Designing an antibody Fv against a bacterial DUF1330 domain-containing protein

The site on this bacterial DUF1330 domain-containing protein poses a mixed chemical problem. It is mostly helical, with leucines and a proline lying among glutamates, glutamines and a lysine, so a binder has to cover nonpolar surface while accommodating groups that are comfortable in water.

Target sequence: MSDPTMYLIVNSTMIPGKMEQMQNYASQVTPLLLKGGGEMIARYGVVEQMNGEGGPKAIAVMKFPSGQAIKEALSTDEFKALSVLRDEAFSRVDQMICSAL

Starting Fv: VH: EVQLVESGGGLVQPGGSLRLSCAASGFTFRIYAMTWVRQAPGKGLEWVSVINFLGSTKYADSVKGRFTISRHNSKNTLFLQMNSLRAEDTAVYYCARTTDYESLGVWGQGTTVTVSS VL: DIQMTQSPSSLSASVGDRVTITCRASQSVRFFLNWYQQKPGKAPKLLIFAASNLHTGAPSRFSGSGSGTDFTLTISSLQPEDFATYYCQQTFSDPPYTFGQGTKLEIK

Structure prediction before any mutation:
């Protein structure tokens, strides 16, 4: 039996005015995560935060064959190098390994 | 308006050298990977080289050791230094901006290199 | 290197025809397959990326399908301006990101 399916959930907030940088980062990181075994399940833009404070402006959900696959994908030198571009585009990015409940 | 303009092509003898330039405008050059593609007369497209946003490079085997891709980010310029030129290097050379899934979404109009005695 | 083979090498078709062009990879490239259009004397233009995604500004009559080793570019209703050579390109492997040899489409 293999490890259970896990999900990488990414909450993000783009820096105002950085659409080009955000699009460029997404265009580079997405193929990298797909080649690492990921499958894009969903992407959402947050239209309105109904309660609470400091919530994300965008949410992405990717399915991976295991939590180890997620850890490996986020540990590559190529992924780590993209943090330079990520930090120019986003004021906040939270990356979480999640299981289905 | 996103634009790429190649220059530096010309006639050169076998064994000679030539440096191609690609002037970029309308986008934040330093954050994109950039690619050279060539097309010999009457032939198809051939991938030549790429340089990523950190300056890391890769080359086709046919040019490895003879061609050097480089970039000058503050001047929005991509370069291809071509040494030890051969007749089979005769082609139109295009620069292109790499985008989604390593596709080439923006192209220049090309510059012609002719290697002939 | 992954070899990309296009079929046919050339074809002629009439305005309004449904046209298909195929591209075969020597090994799986999953969906990392792009399509380009090149008109005589012009630089190529990106049409389709990642097998099936229409590039911004490309006409909706163009579509891509396939995965693994076999891919198809389809023009649903051929227009006079579609006279061009079409290239596929894989980007799955480490570079080089190899192109197919091209398919020349002539309008009758």
């Amino acid at each position: 039996m293999s490890d259970p399916t896990m999900y990488l959930i990414v909450n993000s907030t783009m820096i105002p005015g950085k659409m080009e940088q955000m699009q460029n980062y997404a265009s580079q990181v997405t193929p990298l995560l797909l080649k690492g075994g990921g499958e894009m399940i969903a992407r959402y833009g947050v239209v309105e935060q109904m309660n609470g404070e400091g919530g994300p402006k965008a949410i992405a959900v990717m399915k991976f064959p295991s939590g180890q696959a997620i850890k490996e994908a986020l540990s590559t030198d190529e992924f780590k190098a993209l943090s330079v571009l990520r930090d120019e585009a986003f004021s906040r990015v939270d990356q979480m390994i999640c299981s289905a409940l | 308006e996103v634009q790429l303009v190649e220059s530096g092509g010309g006639l050169v003898q076998p064994g000679g050298s030539l440096r191609l330039s690609c002037a970029a405008s309308g986008f934040t050059f330093r954050i994109y990977a950039m690619t050279w593609v060539r097309q010999a007369p009457g032939k198809g497209l051939e991938w030549v080289s790429v340089i990523n946003f950190l300056g890391s490079t890769k080359y086709a085997d046919s040019v490895k050791g003879r061609f050097t891709i480089s970039r000058h980010n503050s001047k929005n310029t991509l370069f291809l230094q071509m040494n030890s030129l051969r007749a089979e290097d005769t082609a139109v050379y295009y620069c292109a901006r790499t985008t989604d899934y390593e596709s080439l979404g923006v192209w220049g109009q090309g510059t012609t290199v002719t290697v002939s005695s | 290197d992954i070899q990309m083979t296009q079929s046919p090498s050339s074809l002629s078709a009439s305005v309004g025809d449904r046209v298909t062009i195929t591209c075969r990879a020597s090994q799986s490239v999953r969906f990392f397959l792009n399509w380009y259009q090149q008109k005589p004397g012009k630089a190529p233009k990106l049409l389709i990326f990642a097998a099936s995604n229409l590039h911004t500004g490309a006409p909706s009559r163009f579509s891509g399908s396939g995965s693994g080793t076999d891919f198809t570019l389809t023009i649903s209703s051929l227009q006079p301006e579609d006279f061009a050579t079409y290239y596929c390109q894989q980007t799955f492997s480490d570079p080089p990101y190899t192109f197919g040899q091209g398919t020349k489409l002539e309008i009758k």

All structures and outcomes here are computed from models of the interface, and none is measured. Binder residues are marked VH or VL and numbered sequentially along each chain, not by an antibody scheme. Each trial is compared with the baseline, the best design up to that point.

Trial 1. Is the VH R30N variant predicted to be worse at binding the target than the baseline?

Result: Yes, it is predicted to be far worse. In the starting design, VH R30 in CDR-H1 forms a salt bridge with target E88. Asparagine is shorter and uncharged, and the variant cannot be placed on the target with confidence. Loss of the charge pair is the likely cause, and arginine stays.

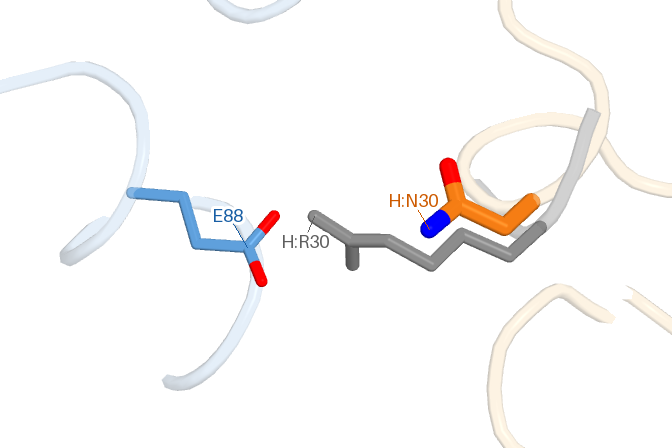
VH R30N is shown beside target E88, with the old side chain in gray, the new one in orange and the target residue in blue. These views use one predicted model apiece and draw its polar contacts as dashes; some don't hold up in repeat predictions, and the text doesn't count them.

Trial 2. Do VH Y101P and VL R30L give the binder better predicted affinity than the baseline has?

Result: No, much poorer predicted affinity. VH Y101 in CDR-H3 rests against target P31 and L34, while VL R30 in CDR-L1 hydrogen-bonds to the backbone of target L34. Proline removes the aromatic ring and restricts the loop, and a leucine side chain cannot donate a hydrogen bond. No reliable complex emerges, and either substitution could be responsible. Both are dropped.

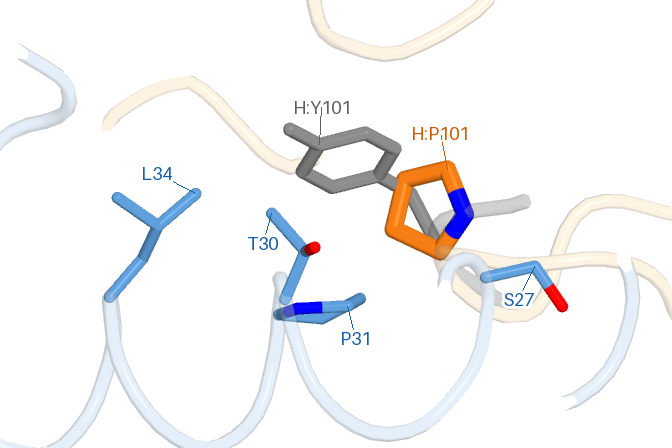
VH Y101P is laid onto the earlier design's pose, with target S27, T30, P31 and L34.

Trial 3. True or false: VL F31M with VL L33V is predicted to make a weaker binder.

Result: False, the binder is predicted to become stronger. VL F31 lies against target L34, whereas the methionine replacing it has no lasting contact with the target. VL position 33, also in CDR-L1, has none as either leucine or valine. The contacts do not explain the gain, and neither substitution can be credited alone. Both enter the baseline.

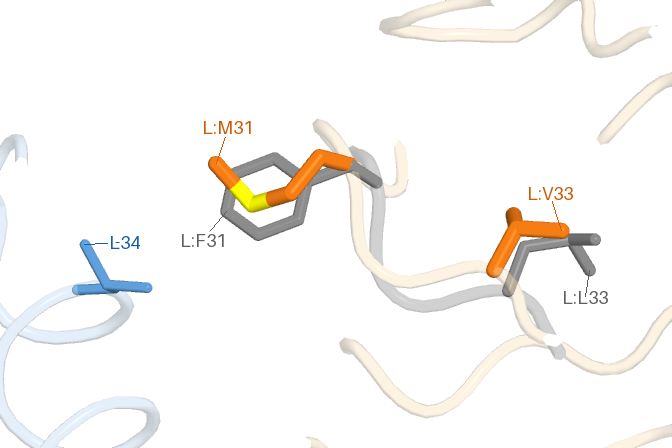
VL F31M and VL L33V are shown with target L34.

Trial 4. What is the predicted effect of VH F53T on complex formation?

Result: Complex formation is predicted to be strongly disfavoured. VH F53 in CDR-H2 covers target L82 and L85, a hydrophobic patch on a helix. With threonine, the model finds no convincing way to bind. This small, polar side chain probably cannot cover the leucines as a ring does, so the substitution is discarded.

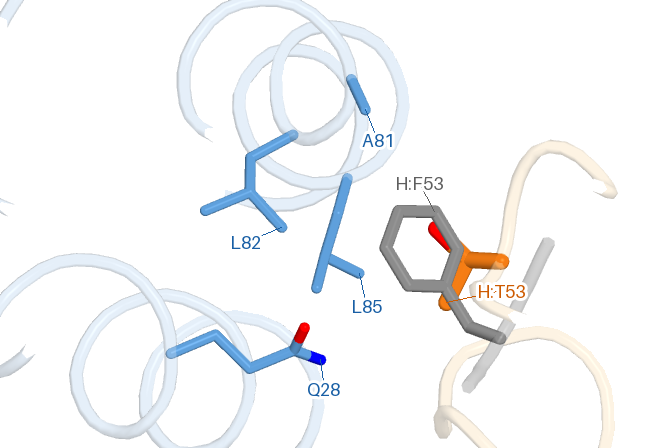
VH F53T is shown with target Q28, A81, L82 and L85.

Trial 5. Is the target expected to be bound less tightly after VH A33V?

Result: No, it is expected to be bound more tightly. VH A33 in CDR-H1 makes no consistent contact, while valine just grazes target Q28. Elsewhere, VH F53 gains packing against target Q28, and VH Y101 loses its packing against target P31. The larger, branched side chain may fill spare room or steady its neighbours. VH V33 joins the baseline.

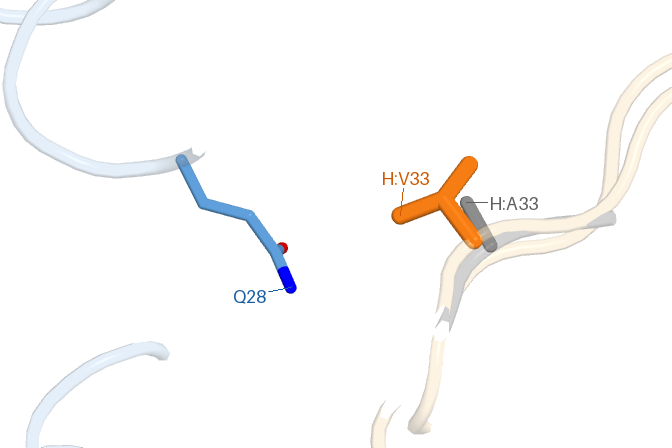
VH A33V is shown with target Q28.

Trial 6. Is the VL F32N variant predicted to bind worse than the baseline?

Result: Yes, much worse in the prediction. The ring of VL F32 in CDR-L1 sits against target P31, L34 and K35, where proline, leucine and the lysine's carbon chain offer nonpolar surface. Asparagine is smaller and polar, so it presumably suits that surface poorly, though the variant's placement is too uncertain to inspect. Phenylalanine is retained.

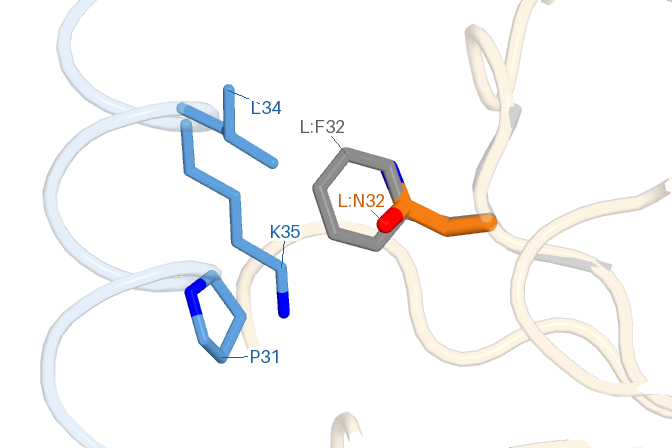
VL F32N is overlaid on the earlier design's pose, with target P31, L34 and K35.

Trial 7. Does VH V33T improve predicted affinity over the baseline?

Result: No, predicted affinity is about equal. Threonine brushes target Q28 just as valine does. The two have similar branched shapes, which suggests that shape matters more than polarity here. VH F53 loses its packing against target Q28 at no clear cost, so that contact is unlikely to account alone for the gain in trial 5. The baseline keeps valine.

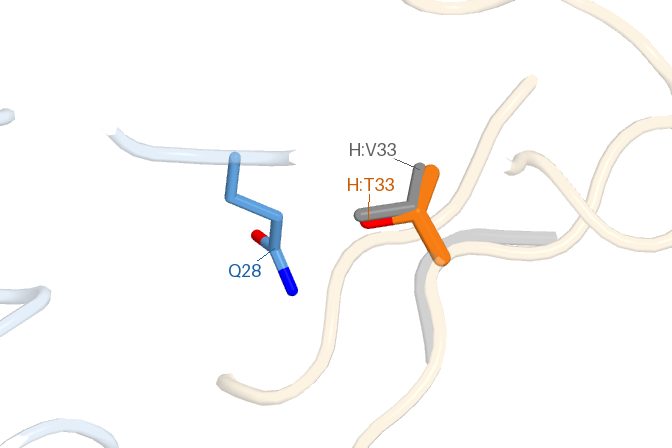
VH V33T is shown with target Q28.

Trial 8. True or false: VH T28R weakens predicted binding.

Result: True, predicted binding becomes far weaker. VH T28 in CDR-H1 hydrogen-bonds to target E20 through both its backbone and its side chain. Arginine might seem a natural partner for glutamate, yet the variant yields no trustworthy bound structure. The short hydroxyl side chain probably provides a geometry that a long, flexible one cannot reproduce. Threonine stays.

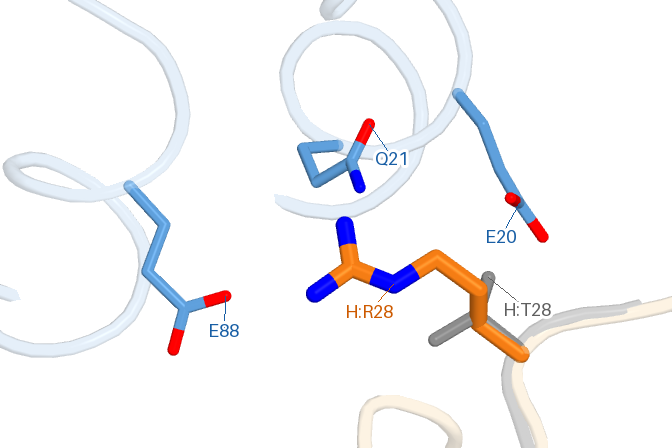
VH T28R is laid onto the earlier design's pose, with target E20, Q21 and E88.

Trial 9. How is VL F92E predicted to affect complex formation?

Result: Complex formation is predicted to be heavily disfavoured. In the baseline, VL F92 in CDR-L3 leans on target K35. Glutamate could in principle pair with the lysine, but the model settles on no dependable arrangement. A reasonable inference is that this position serves to cover the lysine's carbon chain, a job an opposite charge does not do. The substitution is dropped.

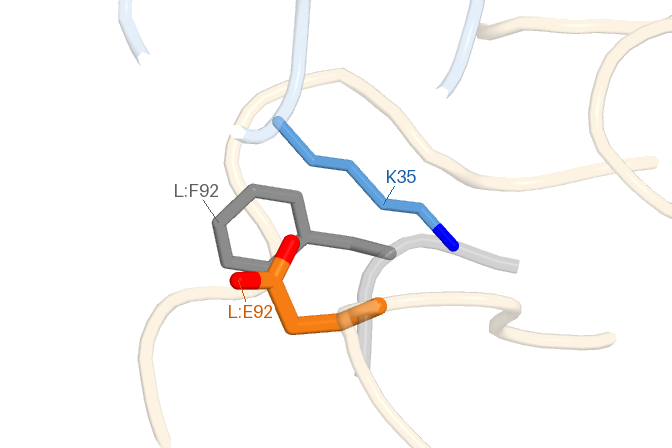
VL F92E is shown with target K35.

Trial 10. Is the target expected to be held less tightly after VH F27Y and VH I31F?

Result: Yes, it is expected to be held far less tightly. VH position 27 only skims target E20 with either ring. VH I31 fits against target Q21, N24 and L85, whereas phenylalanine there meets target L85 and E88, keeping the backbone hydrogen bonds to target N24 and Q28. Meanwhile, VH T28 loses both hydrogen bonds to target E20, and VH R30 loses its salt bridge to target E88. The bulkier VH F31 may displace CDR-H1, but the two substitutions are not tested separately. Neither is kept.

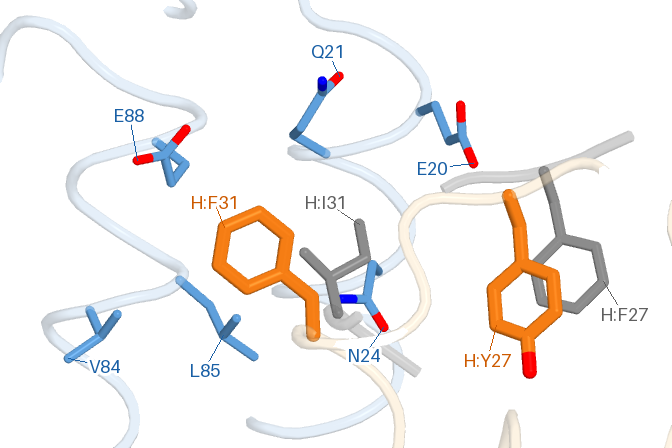
VH I31F and VH F27Y are shown with target E20, Q21, N24, V84, L85 and E88.

Trial 11. Is the VH F53W variant a worse binder than the baseline in the prediction?

Result: No, it is predicted to be better. Tryptophan preserves the phenylalanine's contacts with target Q28, L82 and L85, and adds both packing against target A81 and a hydrogen bond to its backbone. VH Y101 regains target P31, while two hydrogen bonds disappear, one between the VH I31 backbone and target Q28, the other between VL R30 and the backbone of target G38. Taken with trial 4, this suggests that the patch rewards a broad aromatic surface, with the indole NH offering a donor that phenylalanine lacks. VH W53 is carried forward.

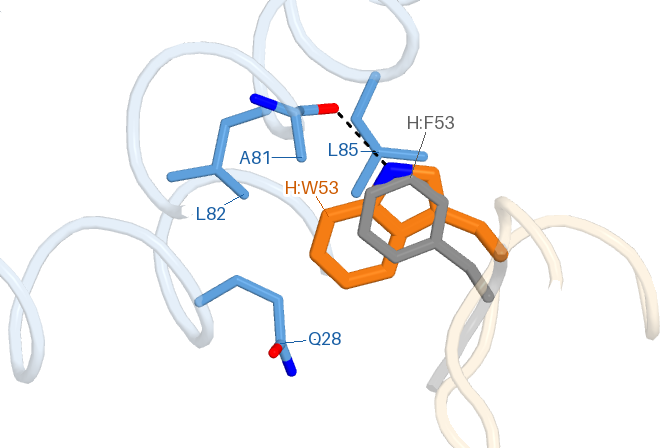
VH F53W is shown with target Q28, A81, L82 and L85.

Trial 12. Do VH F27R and VH Y32V give better computed affinity than the baseline has?

Result: No, computed affinity is much poorer. Within CDR-H1, VH F27 hardly reaches target E20, but VH Y32 hydrogen-bonds to it and packs against both target E20 and N24. Valine has neither the tyrosine's reach nor its hydroxyl, and arginine in place of phenylalanine may unsettle the loop. With no credible bound model, these explanations cannot be separated. The baseline stands.

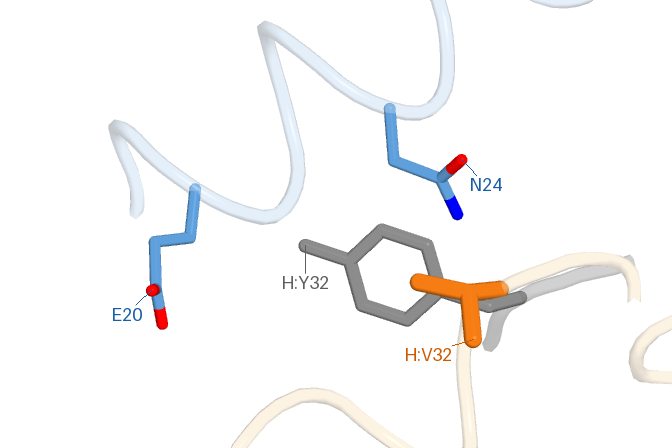
VH Y32V is shown with target E20 and N24.

Trial 13. True or false: VL R30D with VL T91S makes a weaker binder in the model.

Result: True, modelled binding is far weaker. VL R30 hydrogen-bonds to the backbone of target L34, while aspartate makes no persistent contact. In CDR-L3, VL S91 keeps the backbone hydrogen bond that threonine makes to target K35, and VL M31 gains packing against target L34. Loss of the arginine is the likelier cause, since aspartate cannot donate to a backbone carbonyl, but neither this trial nor trial 2 isolates it. Both substitutions are discarded.

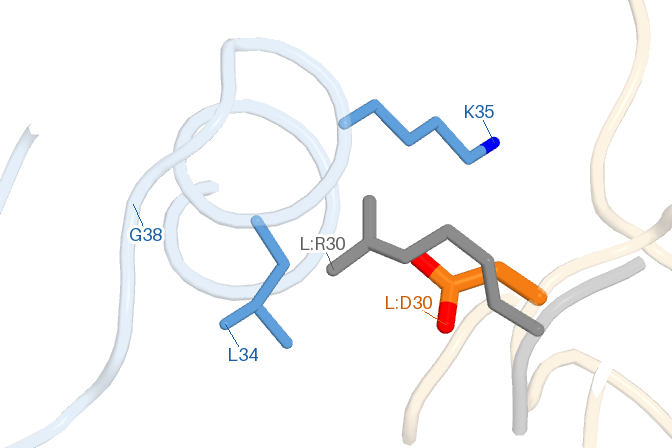
VL R30D is shown with target L34, K35 and G38.

Trial 14. What do VH D100E and VH E102G do to predicted complex formation?

Result: It is predicted to be strongly disfavoured. In CDR-H3, VH D100 makes only glancing contact with target S27, while VH E102 forms a salt bridge with target K35. Glycine removes that carboxylate and makes the loop more flexible, which plausibly explains why no well-defined complex is found. The longer side chain of VH E100 may also contribute. Neither is adopted.

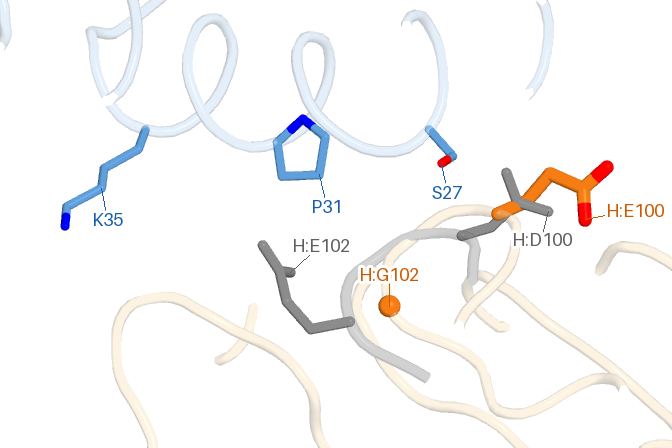
VH E102G and VH D100E are shown with target S27, P31 and K35.

Trial 15. Is binding expected to be less tight after VH Y32E and VL S93T?

Result: Yes, it is expected to be much less tight. Glutamate removes the VH Y32 ring from target E20 and N24 and would bring a negative charge near that acidic E20. VL S93T is a milder change, at a CDR-L3 position that scarcely meets target K35. The variant has no reliable placement, so blaming the tyrosine's replacement remains an inference. The baseline is unchanged.

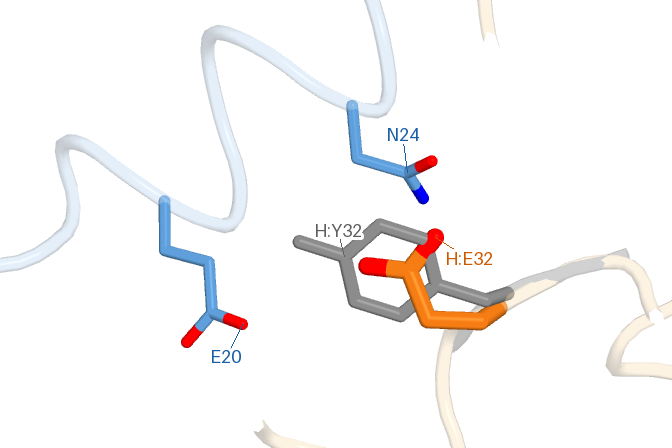
VH Y32E is overlaid on the earlier design's pose, with target E20 and N24.

The best design overall comes from trial 11 and carries VH A33V, VH F53W, VL F31M and VL L33V. It is predicted to bind far better than the starting Fv, and its interface is modelled with confidence.

Final Fv: VH: EVQLVESGGGLVQPGGSLRLSCAASGFTFRIYVMTWVRQAPGKGLEWVSVINWLGSTKYADSVKGRFTISRHNSKNTLFLQMNSLRAEDTAVYYCARTTDYESLGVWGQGTTVTVSS VL: DIQMTQSPSSLSASVGDRVTITCRASQSVRMFVNWYQQKPGKAPKLLIFAASNLHTGAPSRFSGSGSGTDFTLTISSLQPEDFATYYCQQTFSDPPYTFGQGTKLEIK

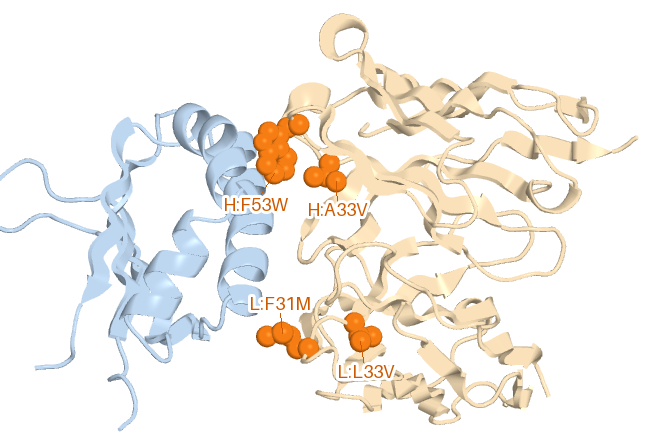
The whole final complex is shown with the target in pale blue, the binder in pale orange and the side chains that differ from the start as orange spheres.

For this target, the predictions favour aromatic cover on two nonpolar patches. Over target A81, L82 and L85, tryptophan does best of the residues tried at VH position 53. Around target P31, L34 and K35, the cover comes from VL F32, VL F92 and VH Y101. A small branched residue, valine or threonine, suits VH position 33, while VL M31 and VL V33 are supported only as a pair.

The predictions also favour well-placed polar partners: VH T28 for target E20 and VH R30 for target E88. Paired substitutions suggest, less directly, keeping VH Y32 at target E20, VH E102 at target K35, VL R30 at the backbone of target L34, and the compact VH I31 against target Q21, N24 and L85. They argue against exchanging the central rings for small polar or charged side chains, and against giving up an existing hydrogen bond or packing contact merely to put an opposite charge nearby.